A surface that mixes arginines, carboxylates and nonpolar patches poses a problem for an antibody: it must cover the greasy parts while finding a tolerable neighbour for each charge. The DUF1499 domain-containing protein from Maioricimonas rarisocia offered such a surface, formed by two helices and the adjoining strands and loops. All structures and outcomes described here came from computation, and none was measured.

Target sequence: MVLVAVVAVAATTVASWRRPQLGAVEGRLRPCPDSPNCVSSFEDRPSHRTEPFEVHGDPKTAVSRLVRQIDAMPGTNVVEVTDDYAHIEFVTPVLRYVDDVELLHDGASEQIHVRSASRVGRSDLGANRRRVEIIRSQWKESLEAAAVD

Starting antibody Fv: VH: DVQLQESGPSLVKPSQTLSLTCSVTGDSISNRFWSWIRKFPGNRLEYMGYVLYDGDTDYNPSLKSRISITRDTSKNQYYLDLNSVTTEDTATYYCANDRDKYWGQGTLVTVSA VL: DIVLTQSPATLSVTPGNSVSLSCRASQSVHLLVHWYQQKSHESPRLLIKAASYLESGIPSRFSGSGSGTDFTLSINSVETEDFGMYFCQQSLLNIYTFGGGTKLEIK

Predicted complex (target, then binder):
């Protein structure tokens, strides 16, 4: 029983290491699947909805600055950064699953849209939503700390 | 594997410009952000500034009027210029990247008349 | 600017014993404190990222804890190769700051 469970967890973890094909499509991030392990600022469904991040400072460098802030968090790997798009992988601490965070700057609205999603499984126990809110809190506090200096 | 190597003069006179080069191998400098960090006699570390993925920079406020960090993606190098140096700028200078995971070996620069 | 205060400045320990090194931030930095080791004539080496994440290749006798303003680096059963300088660093602000360091030396 224990050995079978350990093997099953290991197989699921290894399956999560395959990088999906992500990116912006026509100025939007991909919708979430029905599983509750994805949140996005483009979603209207309450179970998947989160808010975009505010743009602070120079909008030309906003995505790069947010990525640098995110890259300080544990288990991160920056996959791609462009002027208005980024993809960061997060490796979870115990089970080593890989989740994906995507950022998309919408210059018209002065917001950075976000999608945070698990690659495998169904429930993330709220991990993707918590991750987005941690990022939001750190982003807001980094601006407030810089204003004091 | 990513490797960094500092190069430049080991002795600079007061009021001159200290210029250093960081040569990077194993990855493109466009894929990461890159920093300059120095260690003073007495083991105090100071983060001097960095260059972002898109080439833009931020500098330590204590240095902002004297420091310039630039890069040349075709040579896979980035640079430090520190103007108007004094003996207080004597330090070991490191280039580093990726939340400072990869560090160069460091180069001691002495500012002396 | 965020000041990181490390204590003690020097810590003498007999190999085989365990130690804890302290880093205190002047304001909350969430989990954004990183720990570096620097041995004589070497470049700094990242040990712990984001308070508690052990970097690949770092021995499991190293661990980190804390959040907000108070952070601890712990070394279980210190080995002779562990002696040297230890620095904490914050990454909440765009320009990082380092603590003053703790020298770990043989008792």
């Amino acid at each position: 029983m224990v050995l079978v469970a350990v093997v099953a967890v290991a197989a699921t973890t290894v399956a999560s290491w395959r990088r999906p094909q992500l990116g912006a499509v026509e100025g939007r991030l991909r919708p979430c699947p029905d599983s509750p392990n994805c949140v996005s600022s483009f979603e209207d469904r309450p179970s998947h909805r989160t808010e975009p991040f505010e743009v602070h400072g120079d909008p030309k460098t906003a995505v790069s600055r947010l990525v640098r802030q995110i890259d300080a968090m544990p288990g991160t790997n920056v996959v791609e950064v462009t002027d208005d798009y980024a993809h960061i992988e997060f490796v979870t601490p115990v089970l080593r699953y890989v989740d994906d965070v995507e950022l998309l700057h919408d210059g018209a609205s002065e917001q950075i849209h976000v999608r945070s999603a698990s690659r495998v499984g169904r429930s993330d126990l709220g991990a993707n939503r918590r991750r987005v809110e941690i990022i939001r809190s750190q982003w807001k506090e980094s601006l407030e700390a810089a204003a004091v200096d | 594997d990513v490797q960094l190597q500092e190069s430049g003069p080991s002795l600079v006179k007061p009021s001159q410009t200290l210029s250093l080069t960081c040569s990077v191998t194993g990855d493109s400098i466009s894929n990461r952000f890159w920093s300059w960090i120095r260690k003073f006699p007495g083991n105090r570390l100071e983060y001097m500034g960095y260059v972002l993925y898109d080439g833009d920079t931020d500098y330590n406020p204590s240095l902002k009027s004297r420091i310039s960090i630039t890069r040349d993606t075709s040579k896979n190098q980035y640079y430090l210029d520190l103007n108007s140096v004094t003996t207080e700028d004597t330090a070991t200078y490191y280039c580093a990247n990726d939340r400072d995971k990869y560090w160069g070996q460091g180069t001691l620069v002495t500012v002396s008349a | 600017d965020i000041v990181l205060t490390q204590s003690p400045a020097t810590l003498s320990v007999t190999p085989g014993n365990s130690v804890s090194l302290s880093c205190r931030a002047s304001q909350s930095v969430h989990l954004l404190v990183h720990w570096y080791q620097q041995k004589s004539h070497e470049s700094p080496r990242l040990l712990i990222k984001a308070a508690s994440y052990l970097e690949s290749g770092i021995p499991s006798r190293f661990s980190g804890s804390g959040s907000g303003t108070d952070f601890t680096l712990s070394i279980n059963s210190v080995e002779t190769e562990d002696f040297g300088m230890y620095f904490c660093q914050q990454s909440l602000l765009n320009i990082y700051t380092f603590g003053g360091g703790t020298k770990l030396e043989i008792k």

Numbering runs sequentially along each chain. Antibody residues are marked VH or VL, and unmarked residues belong to the target.

Round 1 tested VL S28L in CDR-L1, where the serine only grazed E141. Predicted binding stayed about where it was. The leucine found no lasting contact, suggesting that this peripheral position had little to offer a nonpolar group, and the serine was kept.

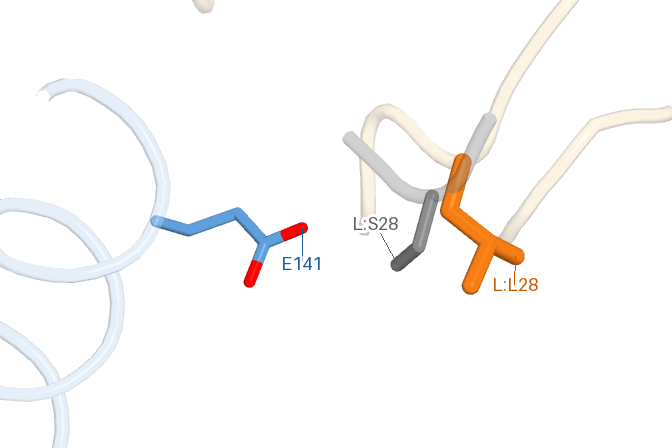
VL S28L near E141, with the old side chain gray, the new one orange and target residues blue. Dashes in these pictures mark polar contacts in a single prediction; the description keeps to bonds found in a majority of the models.

Round 2 combined VH L52I, VH D58N and VL L32I. In CDR-H2, VH L52 had rested against R65 and R68, and VH D58 had formed a salt bridge with R65, while VL L32 touched A72 and Q138. Built from the running best, the variant was predicted to be much the weaker binder and was dropped. It could not be placed reliably on the target. Losing the salt bridge or moving the branch point of either leucine might have been responsible.

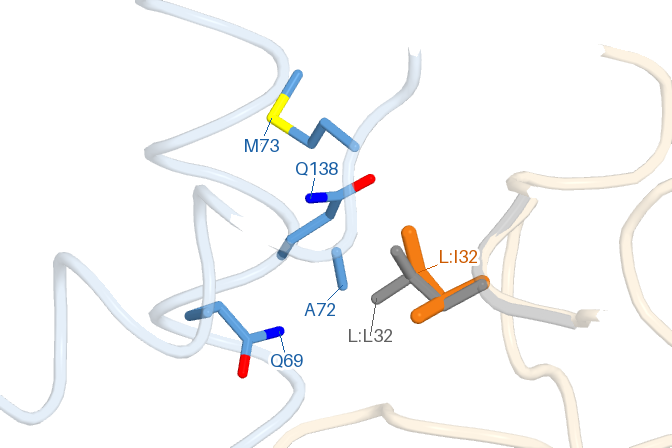
VL L32I laid onto the earlier design's pose, with Q69, A72, M73 and Q138.

Round 3 joined VH L52I to VH D98G and VL L93M. VH L52 lay against the two arginines, VH D98 near the like charge of D71, and VL L93 against A145. Affinity was estimated to be far lower than that of the running best, again with no dependable pose, and the set was discarded. Suspicion fell on the shared VH L52I, although it was never tested alone.

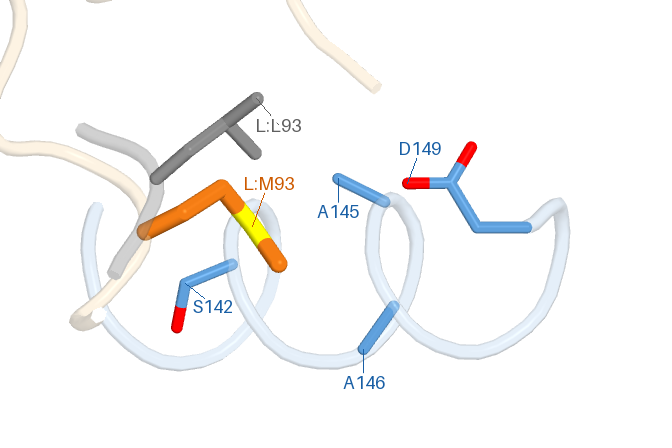
VL L93M with S142, A145, A146 and D149.

Round 4 made VH Y53L, replacing a CDR-H2 ring that covered S64, V67 and V81. Modelled binding hardly moved, and the tyrosine stayed. The leucine reached only V81, but VH F33 picked up V67, which may have compensated.

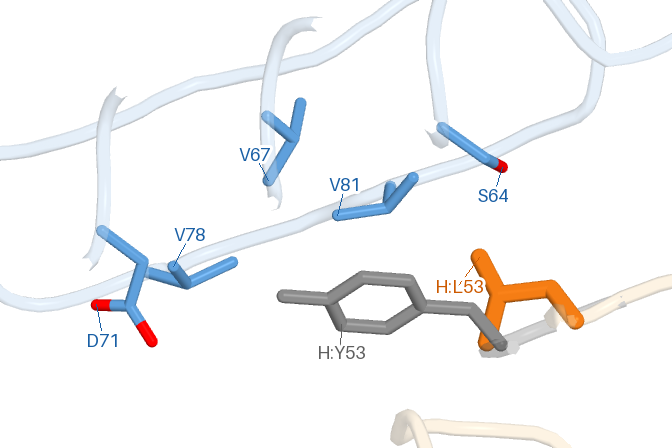
VH Y53L with S64, V67 and V81.

Round 5 tested VH D56S. This CDR-H2 aspartate touched T61 and sat close to the target's own D58. The variant was predicted to be the stronger binder and became the running best. The serine barely reached T61, and one salt bridge formed (VH R99 with D71) as another broke (VH D58 with R65). Relief of repulsion between carboxylates was the likely benefit.

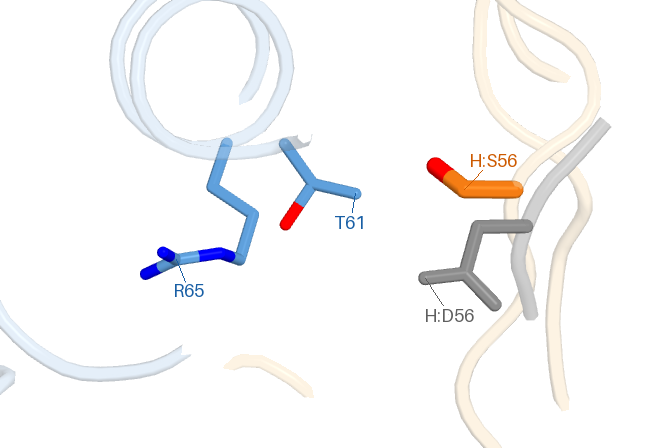
VH D56S with T61 and R65.

Round 6 made VH D54T in the same loop, where the aspartate brushed K60, T61, S64 and D83. Estimated affinity rose above that of the running best, and the substitution was carried forward. The threonine hydrogen-bonded to D83, VH F33 gained S64 and V67, and VH Y53 traded packing for a hydrogen bond to the V81 backbone. A hydroxyl can donate to a carboxylate that an aspartate would repel, which probably explained the gain.

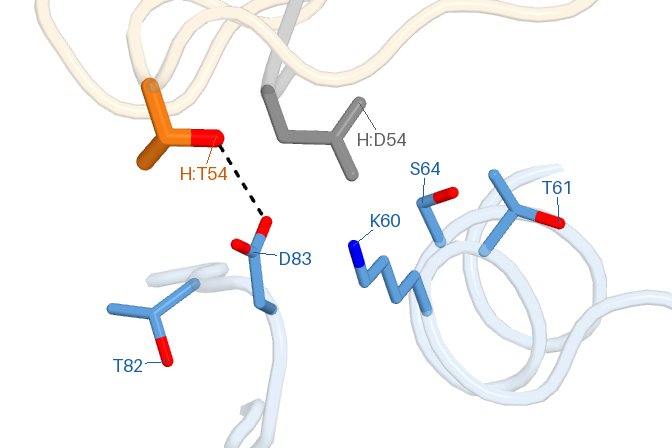
VH D54T with K60, T61, S64, T82 and D83.

Round 7 introduced VL L31F at a CDR-L1 position with no persistent contact. Predicted binding was essentially unchanged, so the leucine remained. The ring did reach M73, but apparently this contact added little.

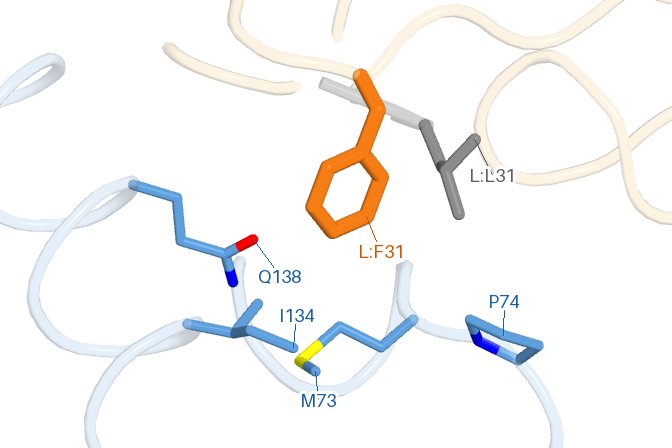
VL L31F with M73, P74, I134 and Q138.

Round 8 tested VL N94R in CDR-L3. The asparagine leaned on R65 and made both side-chain and backbone hydrogen bonds with R68. The variant was predicted to be the weaker binder and was set aside. The arginine still touched R65, but both bonds to R68 vanished, as did that from VH Y53 to V81. A long cation was probably ill suited to a spot beside two target arginines.

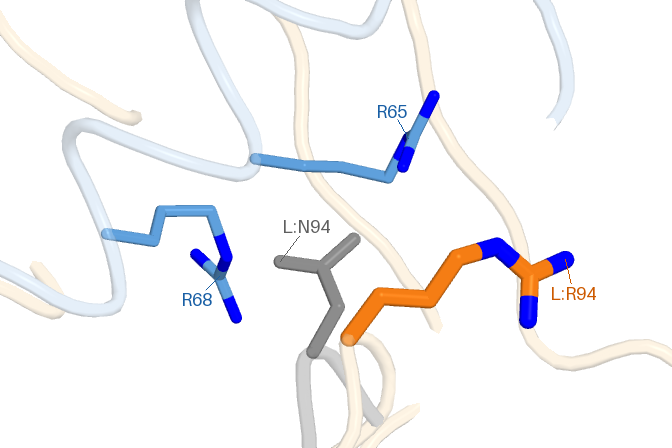
VL N94R with R65 and R68.

Round 9 made VL L92H, also in CDR-L3. The leucine lay against E141 and S142 and had a backbone hydrogen bond with Q69. Affinity was estimated to be far below that of the running best, and the leucine was retained. Histidine kept the packing but lost the Q69 bond, while VL N94 lost a bond to R68 and VH Y53 its bond to V81. The flat, polar ring may have fitted this helical surface less well.

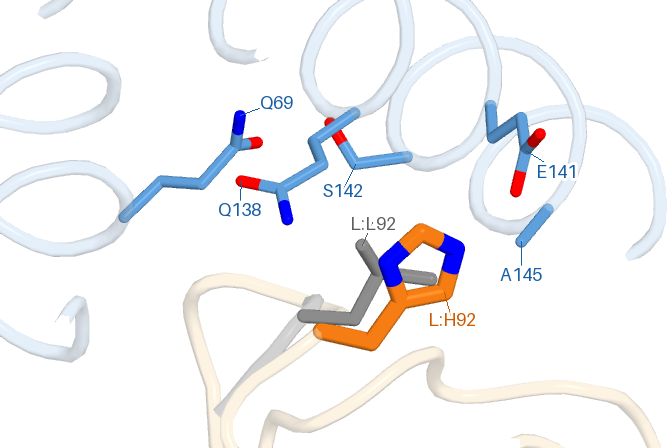
VL L92H with Q69, E141, S142 and A145.

Round 10 tested VL Y53F, removing the hydroxyl from a CDR-L2 ring that rested on P74. Computed binding held steady, and the substitution was not adopted. Phenylalanine covered the proline too, implying that the hydroxyl contributed little.

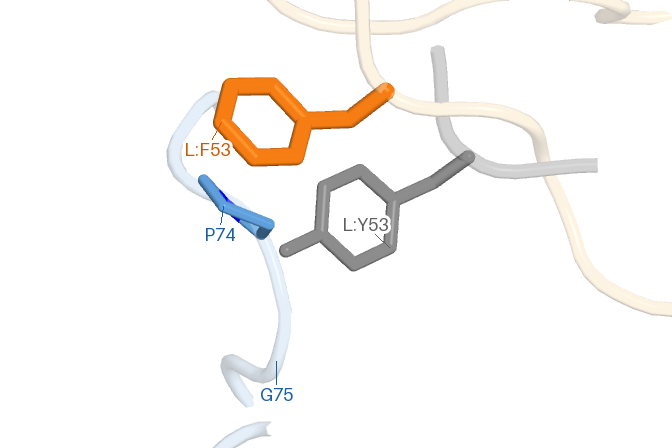
VL Y53F with P74 and G75.

Round 11 paired VH R99N with VL H30G. The CDR-H3 arginine touched A72, while the CDR-L1 histidine lay against S137, Q138 and E141 and hydrogen-bonded to the last. The variant was predicted to be the stronger binder and became the running best. The asparagine settled against D71, and the glycine held E141 through its backbone. Shedding bulk may have eased the fit, but neither substitution could be credited alone.

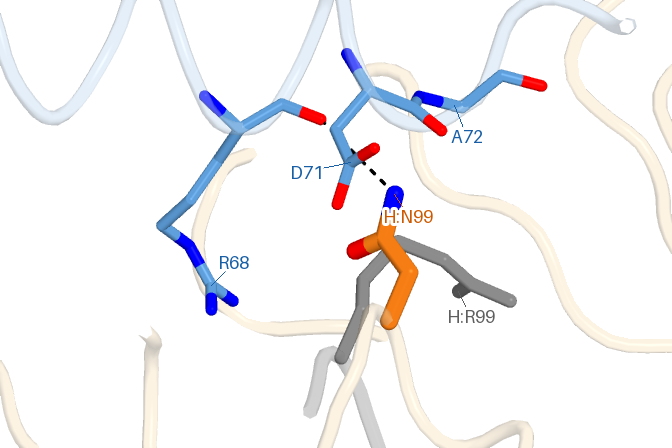
VH R99N with R68, D71 and A72.

Round 12 made VL V33L, at a position with no stable target contact. Estimated affinity was close to that of the running best, and the valine stayed. The leucine made no lasting contact either, consistent with a position outside the interface.

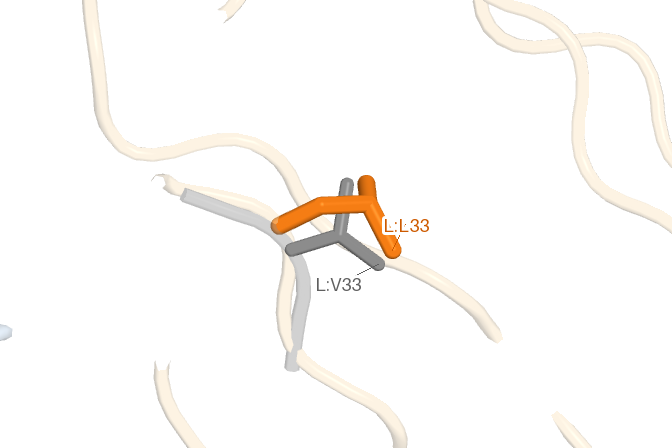
VL V33L, with no target residue close enough to be drawn.

Round 13 combined VH N31I, VH N99D and VL L32Q. In CDR-H1, VH N31 touched V79 and E80 and hydrogen-bonded to the backbone of V79 and V81. VH N99 lay against D71, and VL L32 against Q69 and Q138. Predicted binding improved, and all three were carried forward. The glutamine hydrogen-bonded to Q69, and new bonds linked VL S91 to Q69, VL L92 to S142 and VL K49 to T76. This network may have outweighed apparent costs, since the isoleucine kept only the E80 contact and the aspartate put a like charge beside D71. Individual contributions remained unresolved.

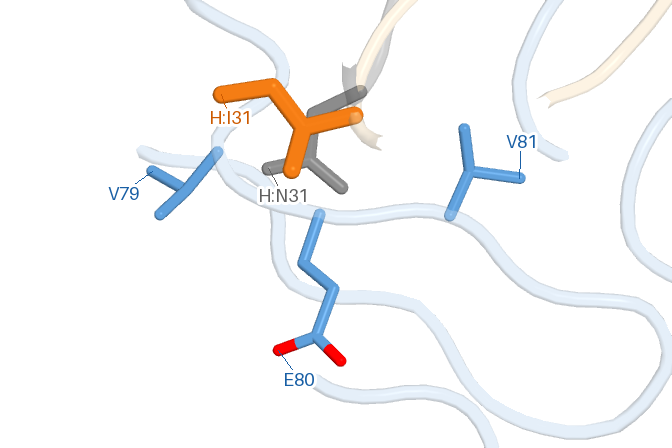
VH N31I with V79, E80 and V81.

Round 14 tested VL L92H in this new setting, where the leucine touched E141, S142 and A145 and had backbone hydrogen bonds with Q69 and S142. The variant was predicted to be the weaker binder and was dropped. Both bonds survived, but the A145 contact was lost, as was that between VH T54 and T82. A broken Q69 bond therefore could not explain both histidine results, and poorer side-chain fit seemed the likelier common cause.

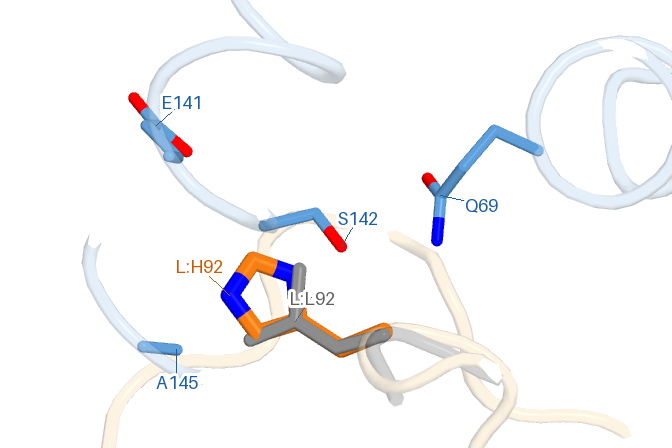
VL L92H with Q69, E141, S142 and A145.

The best design overall came from round 13 and carried VH N31I, D54T, D56S and R99D with VL H30G and L32Q. It had a confidently modelled interface and was predicted to bind far better than the starting antibody.

Final sequence: VH: DVQLQESGPSLVKPSQTLSLTCSVTGDSISIRFWSWIRKFPGNRLEYMGYVLYTGSTDYNPSLKSRISITRDTSKNQYYLDLNSVTTEDTATYYCANDDDKYWGQGTLVTVSA VL: DIVLTQSPATLSVTPGNSVSLSCRASQSVGLQVHWYQQKSHESPRLLIKAASYLESGIPSRFSGSGSGTDFTLSINSVETEDFGMYFCQQSLLNIYTFGGGTKLEIK

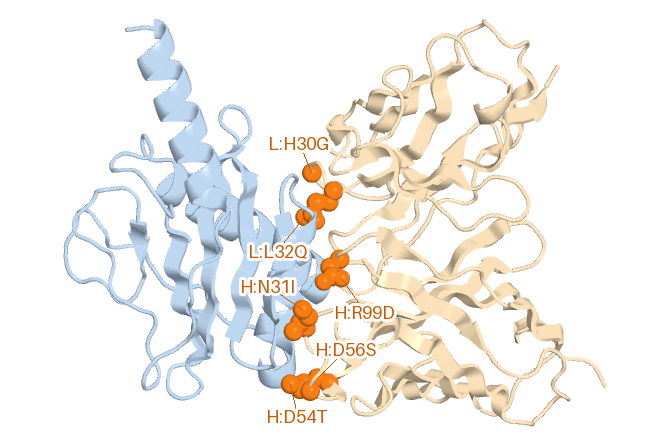
The final complex, with the target pale blue, the antibody pale orange and side chains that differ from the start as orange spheres.

For this target, the predictions favored small, neutral hydroxyl side chains at VH 54 and 56, both of which ended up hydrogen-bonded to D83. They favored asparagine at VL 94 facing R68, which was also held by VH Y47, VH Y50 and VL Y96, and leucine at VL 92 against the helix bearing E141, S142 and A145. VH F33 and VH L52 covered the patch around S64 and V81, and either ring tried at VL 53 served for P74. Glutamine at VL 32, glycine at VL 30 and a shorter side chain at VH 99 were supported only in combinations. The predictions argued against carboxylates at VH 54 and 56, arginine at VL 94, histidine at VL 92 and, less certainly, isoleucine at VH 52, while extra nonpolar bulk at VL 28, 31 or 33 brought no clear gain.